User: The target is a nitroreductase family deazaflavin-dependent oxidoreductase from a Chloroflexia bacterium.

Target sequence: MPFPRIVAKTNRYWTNPVARRLAGRFPPFILIRHIGRRSGRRYETPVWAFRQPDGFLIVLTYGPGAEWVRNLFTAGSCDGVYGGVTYALTEARIVESDPRSQPLPWFVQWAVGLIGVRHFLYVTARNPNEE

Starting nanobody, numbered sequentially along the chain: QVQLVESGGGLVQAGGSLKVSCAASGRTSSIENMAWFRQAPGKEREFVSGIDRGGKTKYADSVKGRFTISRDNTKNTVSLQMDSLKPEDTAVYYCAANAIIGSISPYEEDYFYWGQGTQVTVSS

A model of the two together, with the target as the first chain:
């Protein structure tokens, strides 16, 4: 697969603790907090997220088989930090689609199409403090 | 969240037929695709067939025309009818499922839920 090298470089930038904290503070990133299926350890993974009426549209740059995605479906939910606010993310579903048919800005559609992304994750988001 | 249980495996003579089934339980409303994979001794697990919620199917070239996948969304079951069985079809058959709308993936890494497998043995 031609994208493993791109993915490795992207991960290098996001392993920095300061960069991860900044990603959770600023759109268009959400910091996914997930629990490893085997280790039980807590992990944080920043991903591209775009606000939707009921939650977020997340671009799966690493595909639907990424570890954080598998962890999300195993647990059924996770937390995500977006704009400095922690949300409970539930009701996850994945769509394989042409980027041009997703509700994204045109330049994002073009960029994700260039790198060959065809999987998008929709989640429902709730602020736990507003139950 | 989702549990998959296979049944129907066994021993059959070459040229014979066998039907394997998989029942899903738990949070089955999230399941979009159900698929069969198989793993022969000493080989990597390979895609056999898949079916989406709407009944669209996909088959590996090695089984096309011989195997038929079907799905009952009411019972949350998927079945694989295997006809004209060959000794090469001998393997553990695994049921798998995911929540990906829009495609039936042949790649095992795209499947989130897995059964324990059922043995199918085709004697010559």
């Amino acid at each position: 697969m031609p994208f493993p090298r791109i993915v490795a470089k992207t991960n290098r930038y996001w392993t920095n603790p300061v960069a991860r904290r900044l990603a959770g503070r600023f759109p268009p990133f959400i910091l996914i907090r997930h629990i490893g299926r085997r280790s039980g350890r807590r992990y944080e993974t920043p991903v591209w997220a775009f606000r939707q009426p009921d939650g977020f549209l997340i671009v799966l740059t690493y595909g639907p088989g990424a570890e954080w995605v598998r962890n999300l479906f195993t647990a059924g939910s996770c937390d995500g930090v977006y704009g400095g606010v922690t949300y409970a993310l539930t009701e996850a579903r994945i769509v394989e689609s042409d980027p041009r048919s997703q509700p994204l800005p045109w330049f994002v559609q073009w960029a994700v199409g260039l790198i060959g992304v065809r999987h998008f994750l929709y989640v429902t988001a709730r602020n736990p403090n507003e139950e | 969240q989702v549990q998959l249980v296979e049944s129907g495996g066994g021993l059959v003579q070459a040229g014979g037929s066998l039907k394997v089934s998989c029942a899903a339980s738990g949070r089955t409303s999230s399941i979009e695709n159900m698929a069969w994979f198989r793993q022969a001794p000493g080989k990597e697990r390979e895609f056999v067939s898949g079916i989406d919620r709407g009944g669209k199917t996909k088959y590996a070239d090695s089984v096309k025309g011989r195997f038929t996948i079907s799905r009952d969304n009411t019972k949350n079951t998927v079945s694989l009818q295997m006809d004209s069985l060959k000794p090469e079809d001998t393997a553990v058959y695994y049921c798998a499922a995911n929540a990906i709308i829009g495609s039936i993936s042949p790649y095992e890494e795209d499947y989130f839920y897995w059964g324990q497998g059922t043995q199918v043995t085709v004697s010559s």

Expert: Every structure and outcome here comes from computational prediction, with nothing measured in the lab.

User: In the binder's CDR3, Ala99 rests against target Phe73 and hydrogen-bonds backbone to backbone with target Ile94. Does A99L improve affinity?

Expert: No, predicted affinity drops. The complex can no longer be modelled reliably, so no new contacts can be read. A branched leucine may be awkward so close to the paired backbones.

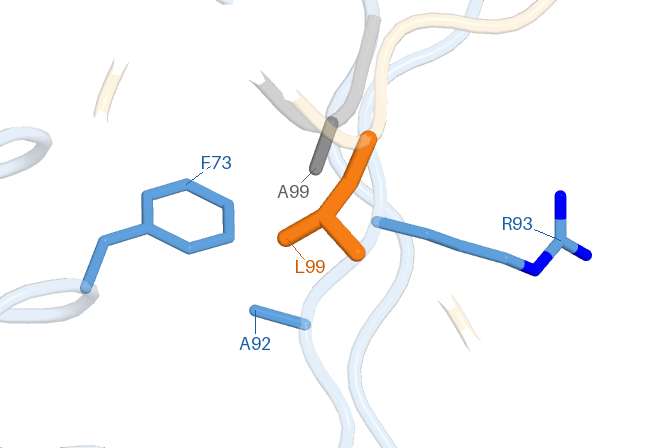
A99L beside target Phe73, Ala92 and Arg93, with the old side chain gray, the new one orange and target residues blue. Throughout, dashed lines are the polar contacts of just the one model drawn; only those that persist from model to model count as bonds in the text.

User: Is A99L/D110N tolerated without loss of affinity? It pairs that mutation with one at CDR3 Asp110, which grazes target Pro64 and Gly65.

Expert: No, predicted affinity falls, and the binding position is again uncertain. Removing the charge at 110 fails to rescue Leu99, so the starting nanobody remains the current lead.

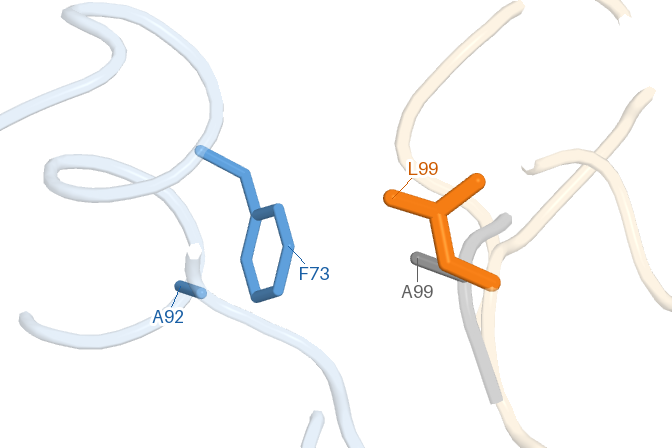
A99L near target Phe73 and Ala92.

User: CDR3 Gly102 brushes target Glu96, and the backbone of binder Glu109 hydrogen-bonds to target Arg70. Does G102A/E109P give the target a stronger partner?

Expert: No, a weaker one is predicted, with no dependable pose. Both mutations restrict backbone freedom and could distort the loop, but their effects can't be separated.

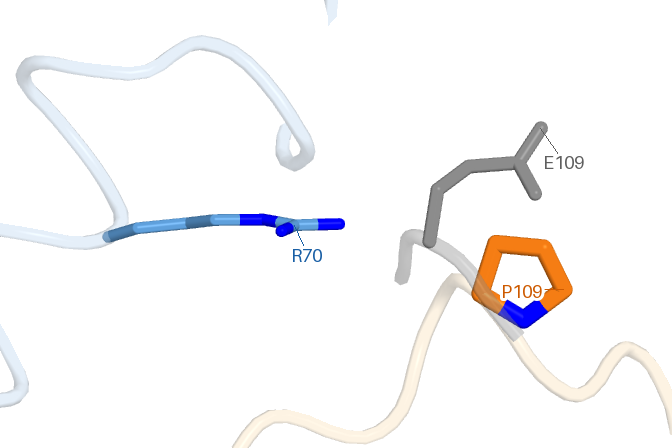
E109P with target Arg70.

User: Does Y107K/F112Y improve affinity? In CDR3, Tyr107 makes no lasting contact with the target, while Phe112 sits against target Phe73 and Ile94.

Expert: Yes, predicted affinity improves greatly, making this the current lead. Tyr112 keeps those contacts, adds target Val69 and Arg70, and hydrogen-bonds to the backbone of target Pro64. Binder Glu109 trades its Arg70 bond for contact with target Gly65, whose backbone now bonds to binder Asp110.

Tyrosine probably suits this spot because its ring covers the nonpolar helix face while its hydroxyl reaches the neighbouring loop. Lys107 makes no lasting contact, though its contribution isn't isolated.

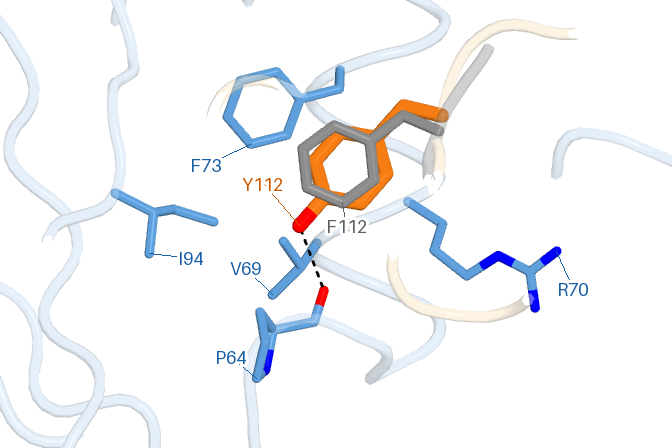
F112Y among target Pro64, Val69, Arg70, Phe73 and Ile94.

User: Binder Asp110 now touches target Pro64 and bonds to the Gly65 backbone. Is D110Y tolerated?

Expert: Yes, and predicted affinity even improves, so Tyr110 joins Lys107 and Tyr112 in the current lead. It lies against both Pro64 and Gly65, giving up the hydrogen bond, while binder Ser103 loses its packing against target Glu96. A flat ring plausibly covers this proline-glycine stretch better than a small charged group does.

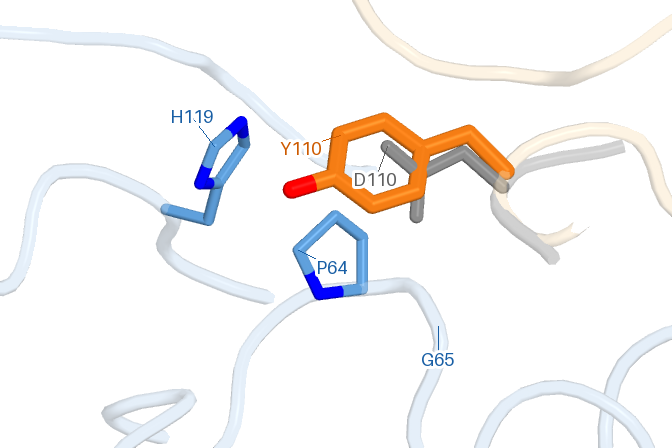
D110Y with target Pro64, Gly65 and His119.

User: Does S29T/I100L make a stronger partner than the current lead? Ser29 in CDR1 has no regular target contact, and Ile100 in CDR3 touches target Pro64 and Ile94.

Expert: No, the prediction is a weaker one. Leu100 keeps Ile94 but exchanges Pro64 for target Glu96, and Thr29 stays out of the interface. Losing the nonpolar contact with Pro64 is the likelier cause, though the mutations come together.

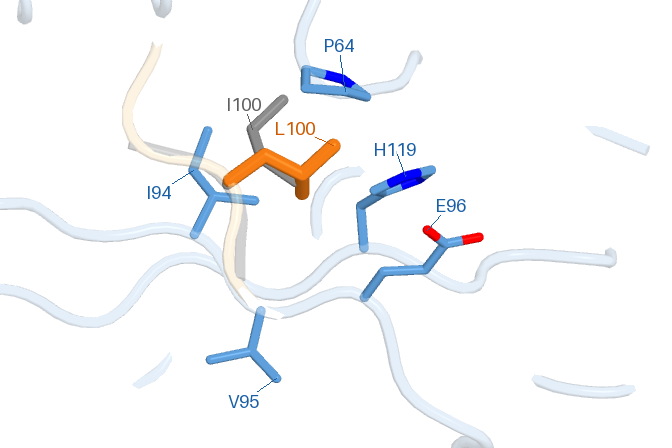
I100L with target Pro64, Ile94, Val95, Glu96 and His119.

User: Binder Gly102 skims target Glu96, and binder Ser103 hydrogen-bonds to it in the current lead. Does G102S/S103W raise affinity?

Expert: No, predicted affinity drops sharply. Ser102 makes no consistent contact, and Trp103 leans on target Glu96 and His119 without the hydrogen bond. A bulky ring may be a poor substitute for a hydroxyl beside a carboxylate, or the loop may need its glycine.

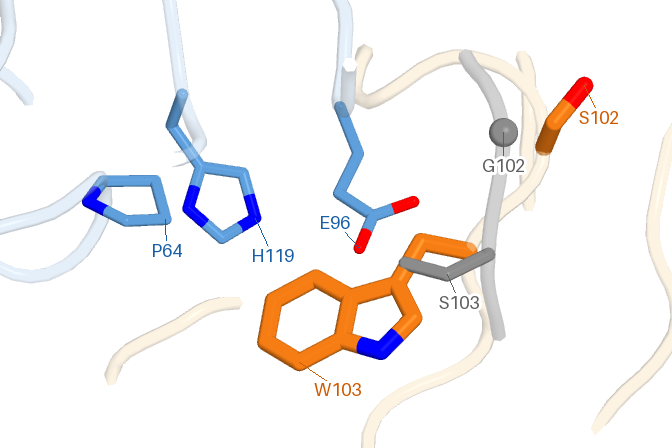
S103W and G102S near target Pro64, Glu96 and His119.

User: Is A99M/Y110K tolerated? Binder Ala99 still meets target Phe73 and Ile94, and binder Tyr110 covers target Pro64 and Gly65.

Expert: No, much of the predicted affinity is lost. Met99 keeps alanine's contacts. Lys110 still touches Pro64, forms a salt bridge with target Glu96 and hydrogen-bonds to target His119, but both it and binder Glu109 leave Gly65. The new polar bonds may not repay their cost in shed water and lost loop contact, or methionine may crowd its site.

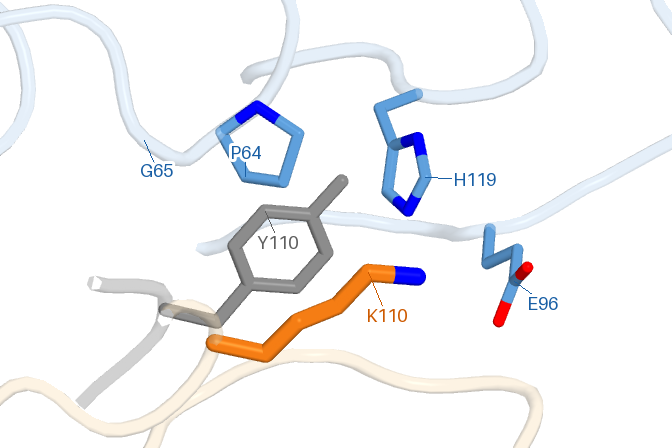
Y110K with target Pro64, Gly65, Glu96 and His119.

User: Lys56 in CDR2 has no persistent contact with the target. Does K56R give a stronger partner?

Expert: No, an equivalent one is predicted. Arg56 also stays off the target, as fits a charge-preserving change outside the interface. The current lead keeps Lys56.

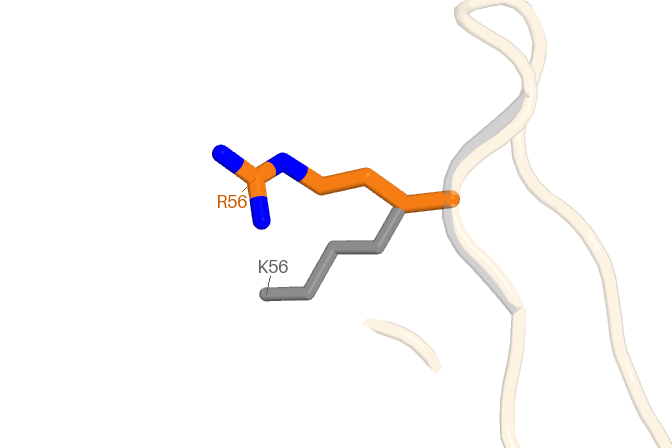
K56R, with the old binder laid onto the new pose and no target residue close enough to draw.

User: Does I100V improve affinity? It shortens the binder side chain that touches target Pro64 and Ile94.

Expert: No, modelled affinity drops. Val100 keeps only Ile94. Since leucine also loses Pro64, isoleucine's combination of length and branching seems to be what lets it span the gap.

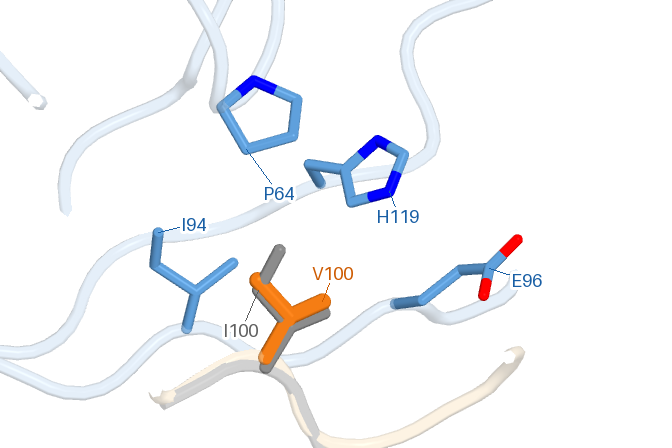
I100V with target Pro64, Ile94, Glu96 and His119.

User: CDR3 Ile101 pairs its backbone with target Ile94 and Glu96, and its side chain meets target Val95. Is I101G/Y110P tolerated, given that it also replaces the ring over target Pro64 and Gly65?

Expert: No, the predicted loss is large, and the binder can't be placed with confidence. Glycine removes the side chain and may loosen the strand pairing, while proline could bend the loop. Either or both could be responsible.

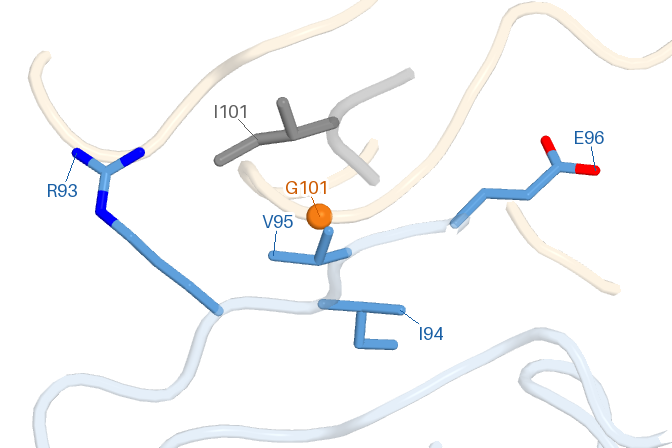
I101G with target Arg93, Ile94, Val95 and Glu96, the variant laid onto the earlier design's pose.

User: CDR3 Tyr113 rests on target Phe73 and hydrogen-bonds to its backbone, while binder Tyr110 lies over target Pro64 and Gly65. Does Y110F/Y113I make a stronger partner?

Expert: No, a far weaker one is predicted. Ile113 falls out of regular contact, and Phe110 keeps Pro64 but swaps Gly65 for target His119. Losing the ring and hydrogen bond at Phe73 probably hurts, although the shift at 110 may share the blame.

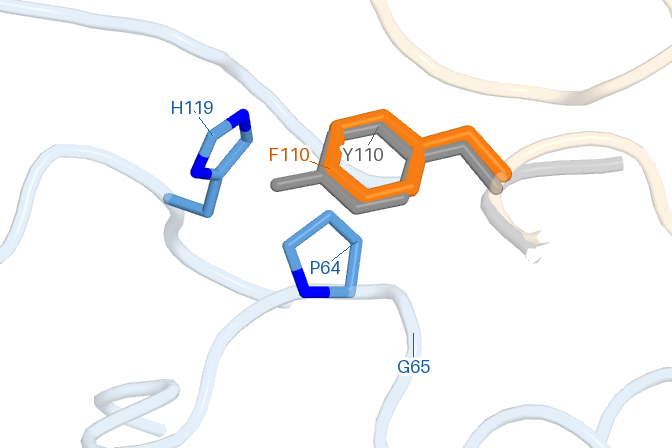
Y110F with target Pro64, Gly65 and His119.

User: Binder Tyr112 touches target Val69, Arg70, Phe73 and Ile94 and bonds to the Pro64 backbone. Does Y112L improve affinity?

Expert: No, predicted affinity falls steeply. Leu112 retains only Arg70 and Phe73, and binder Glu109 and Tyr110 both lose target Gly65. Elsewhere, binder Ile100 reaches target His119, and the backbones of binder Ser103 and Tyr111 bond to target Glu96 and Arg70 respectively, without making up the loss. This single mutation suggests that tyrosine's reach and hydroxyl anchor the loop in a way a shorter hydrophobic side chain cannot.

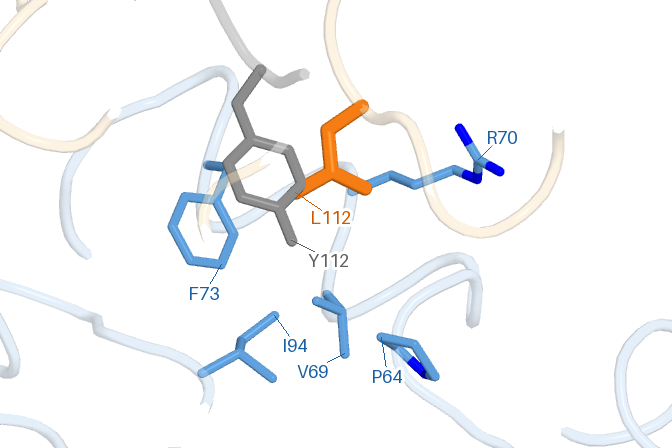
Y112L among target Pro64, Val69, Arg70, Phe73 and Ile94.

User: Is Y113K tolerated, replacing the binder tyrosine that contacts target Phe73 and its backbone?

Expert: No, affinity is predicted to fall. Lys113 only grazes target Phe73 and Thr74, and the hydrogen bond is gone. Like isoleucine, lysine apparently can't replace a ring that both covers Phe73 and bonds to it.

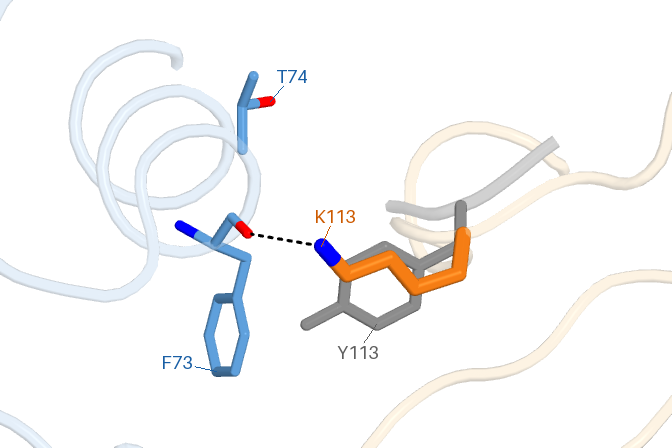
Y113K beside target Phe73 and Thr74.

User: Does I101F/Y110N give a stronger partner? Binder Ile101 runs along target Ile94, Val95 and Glu96, and binder Tyr110 covers target Pro64 and Gly65.

Expert: No, the predicted affinity is about the same, so the current lead stands. Phe101 preserves the backbone pairing and Val95 contact and adds target Arg93. Asn110 touches Pro64 and hydrogen-bonds to the Gly65 backbone. Both mutations may be harmless because the main contacts survive, or a gain at one may offset a loss at the other.

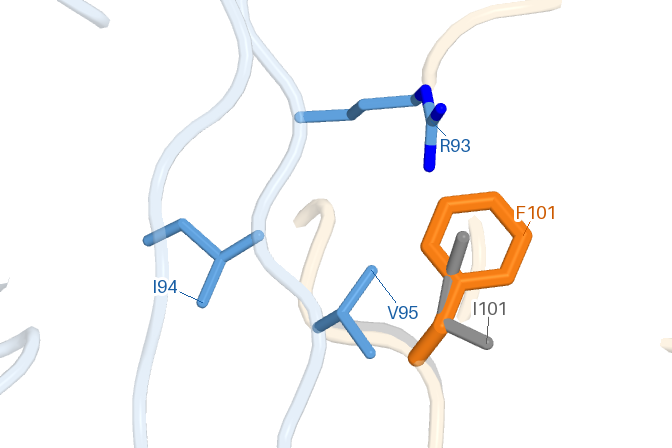
I101F with target Arg93, Ile94 and Val95.

User: Which design is best overall, and what does this target want from a binder?

Expert: The best is the Y107K/D110Y/F112Y design, with a confidently modelled interface and far better predicted binding than the start.

Its sequence: QVQLVESGGGLVQAGGSLKVSCAASGRTSSIENMAWFRQAPGKEREFVSGIDRGGKTKYADSVKGRFTISRDNTKNTVSLQMDSLKPEDTAVYYCAANAIIGSISPKEEYYYYWGQGTQVTVSS

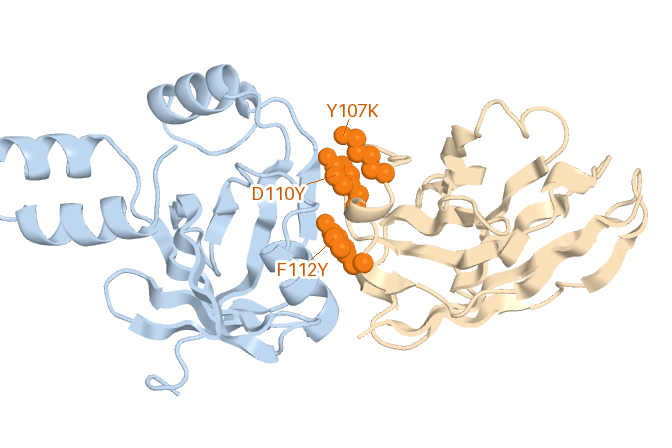
The whole final complex, with the target pale blue, the binder pale orange and side chains that differ from the start as orange spheres.

The predictions favor a CDR3 that pairs with the target strand from Ile94 to Glu96 and lays tyrosines against the Phe73 helix and the Pro64-Gly65 loop.

Along the strand, they favor a small alanine at binder position 99, isoleucine at 100 to bridge target Pro64 and Ile94, and a hydrophobic residue at 101, where phenylalanine may also serve. Gly102 and Ser103, next to target Glu96, are best kept, though they were only changed in paired mutations.

At the helix, they favor tyrosine at binder positions 112 and 113, each combining ring contact with a hydrogen bond to the target backbone. Position 110 does best when it engages both Pro64 and Gly65: tyrosine beats aspartate, and asparagine holds level alongside Phe101.

The predictions argue against leucine at 99, reshaping Ile100, and giving up the tyrosine at 112 or 113. Designs that put proline at 109 or 110 or glycine at 101 also fare poorly, though those effects aren't isolated. A new salt bridge is no guarantee of improvement, and the conservative change in CDR2 brings no predicted gain.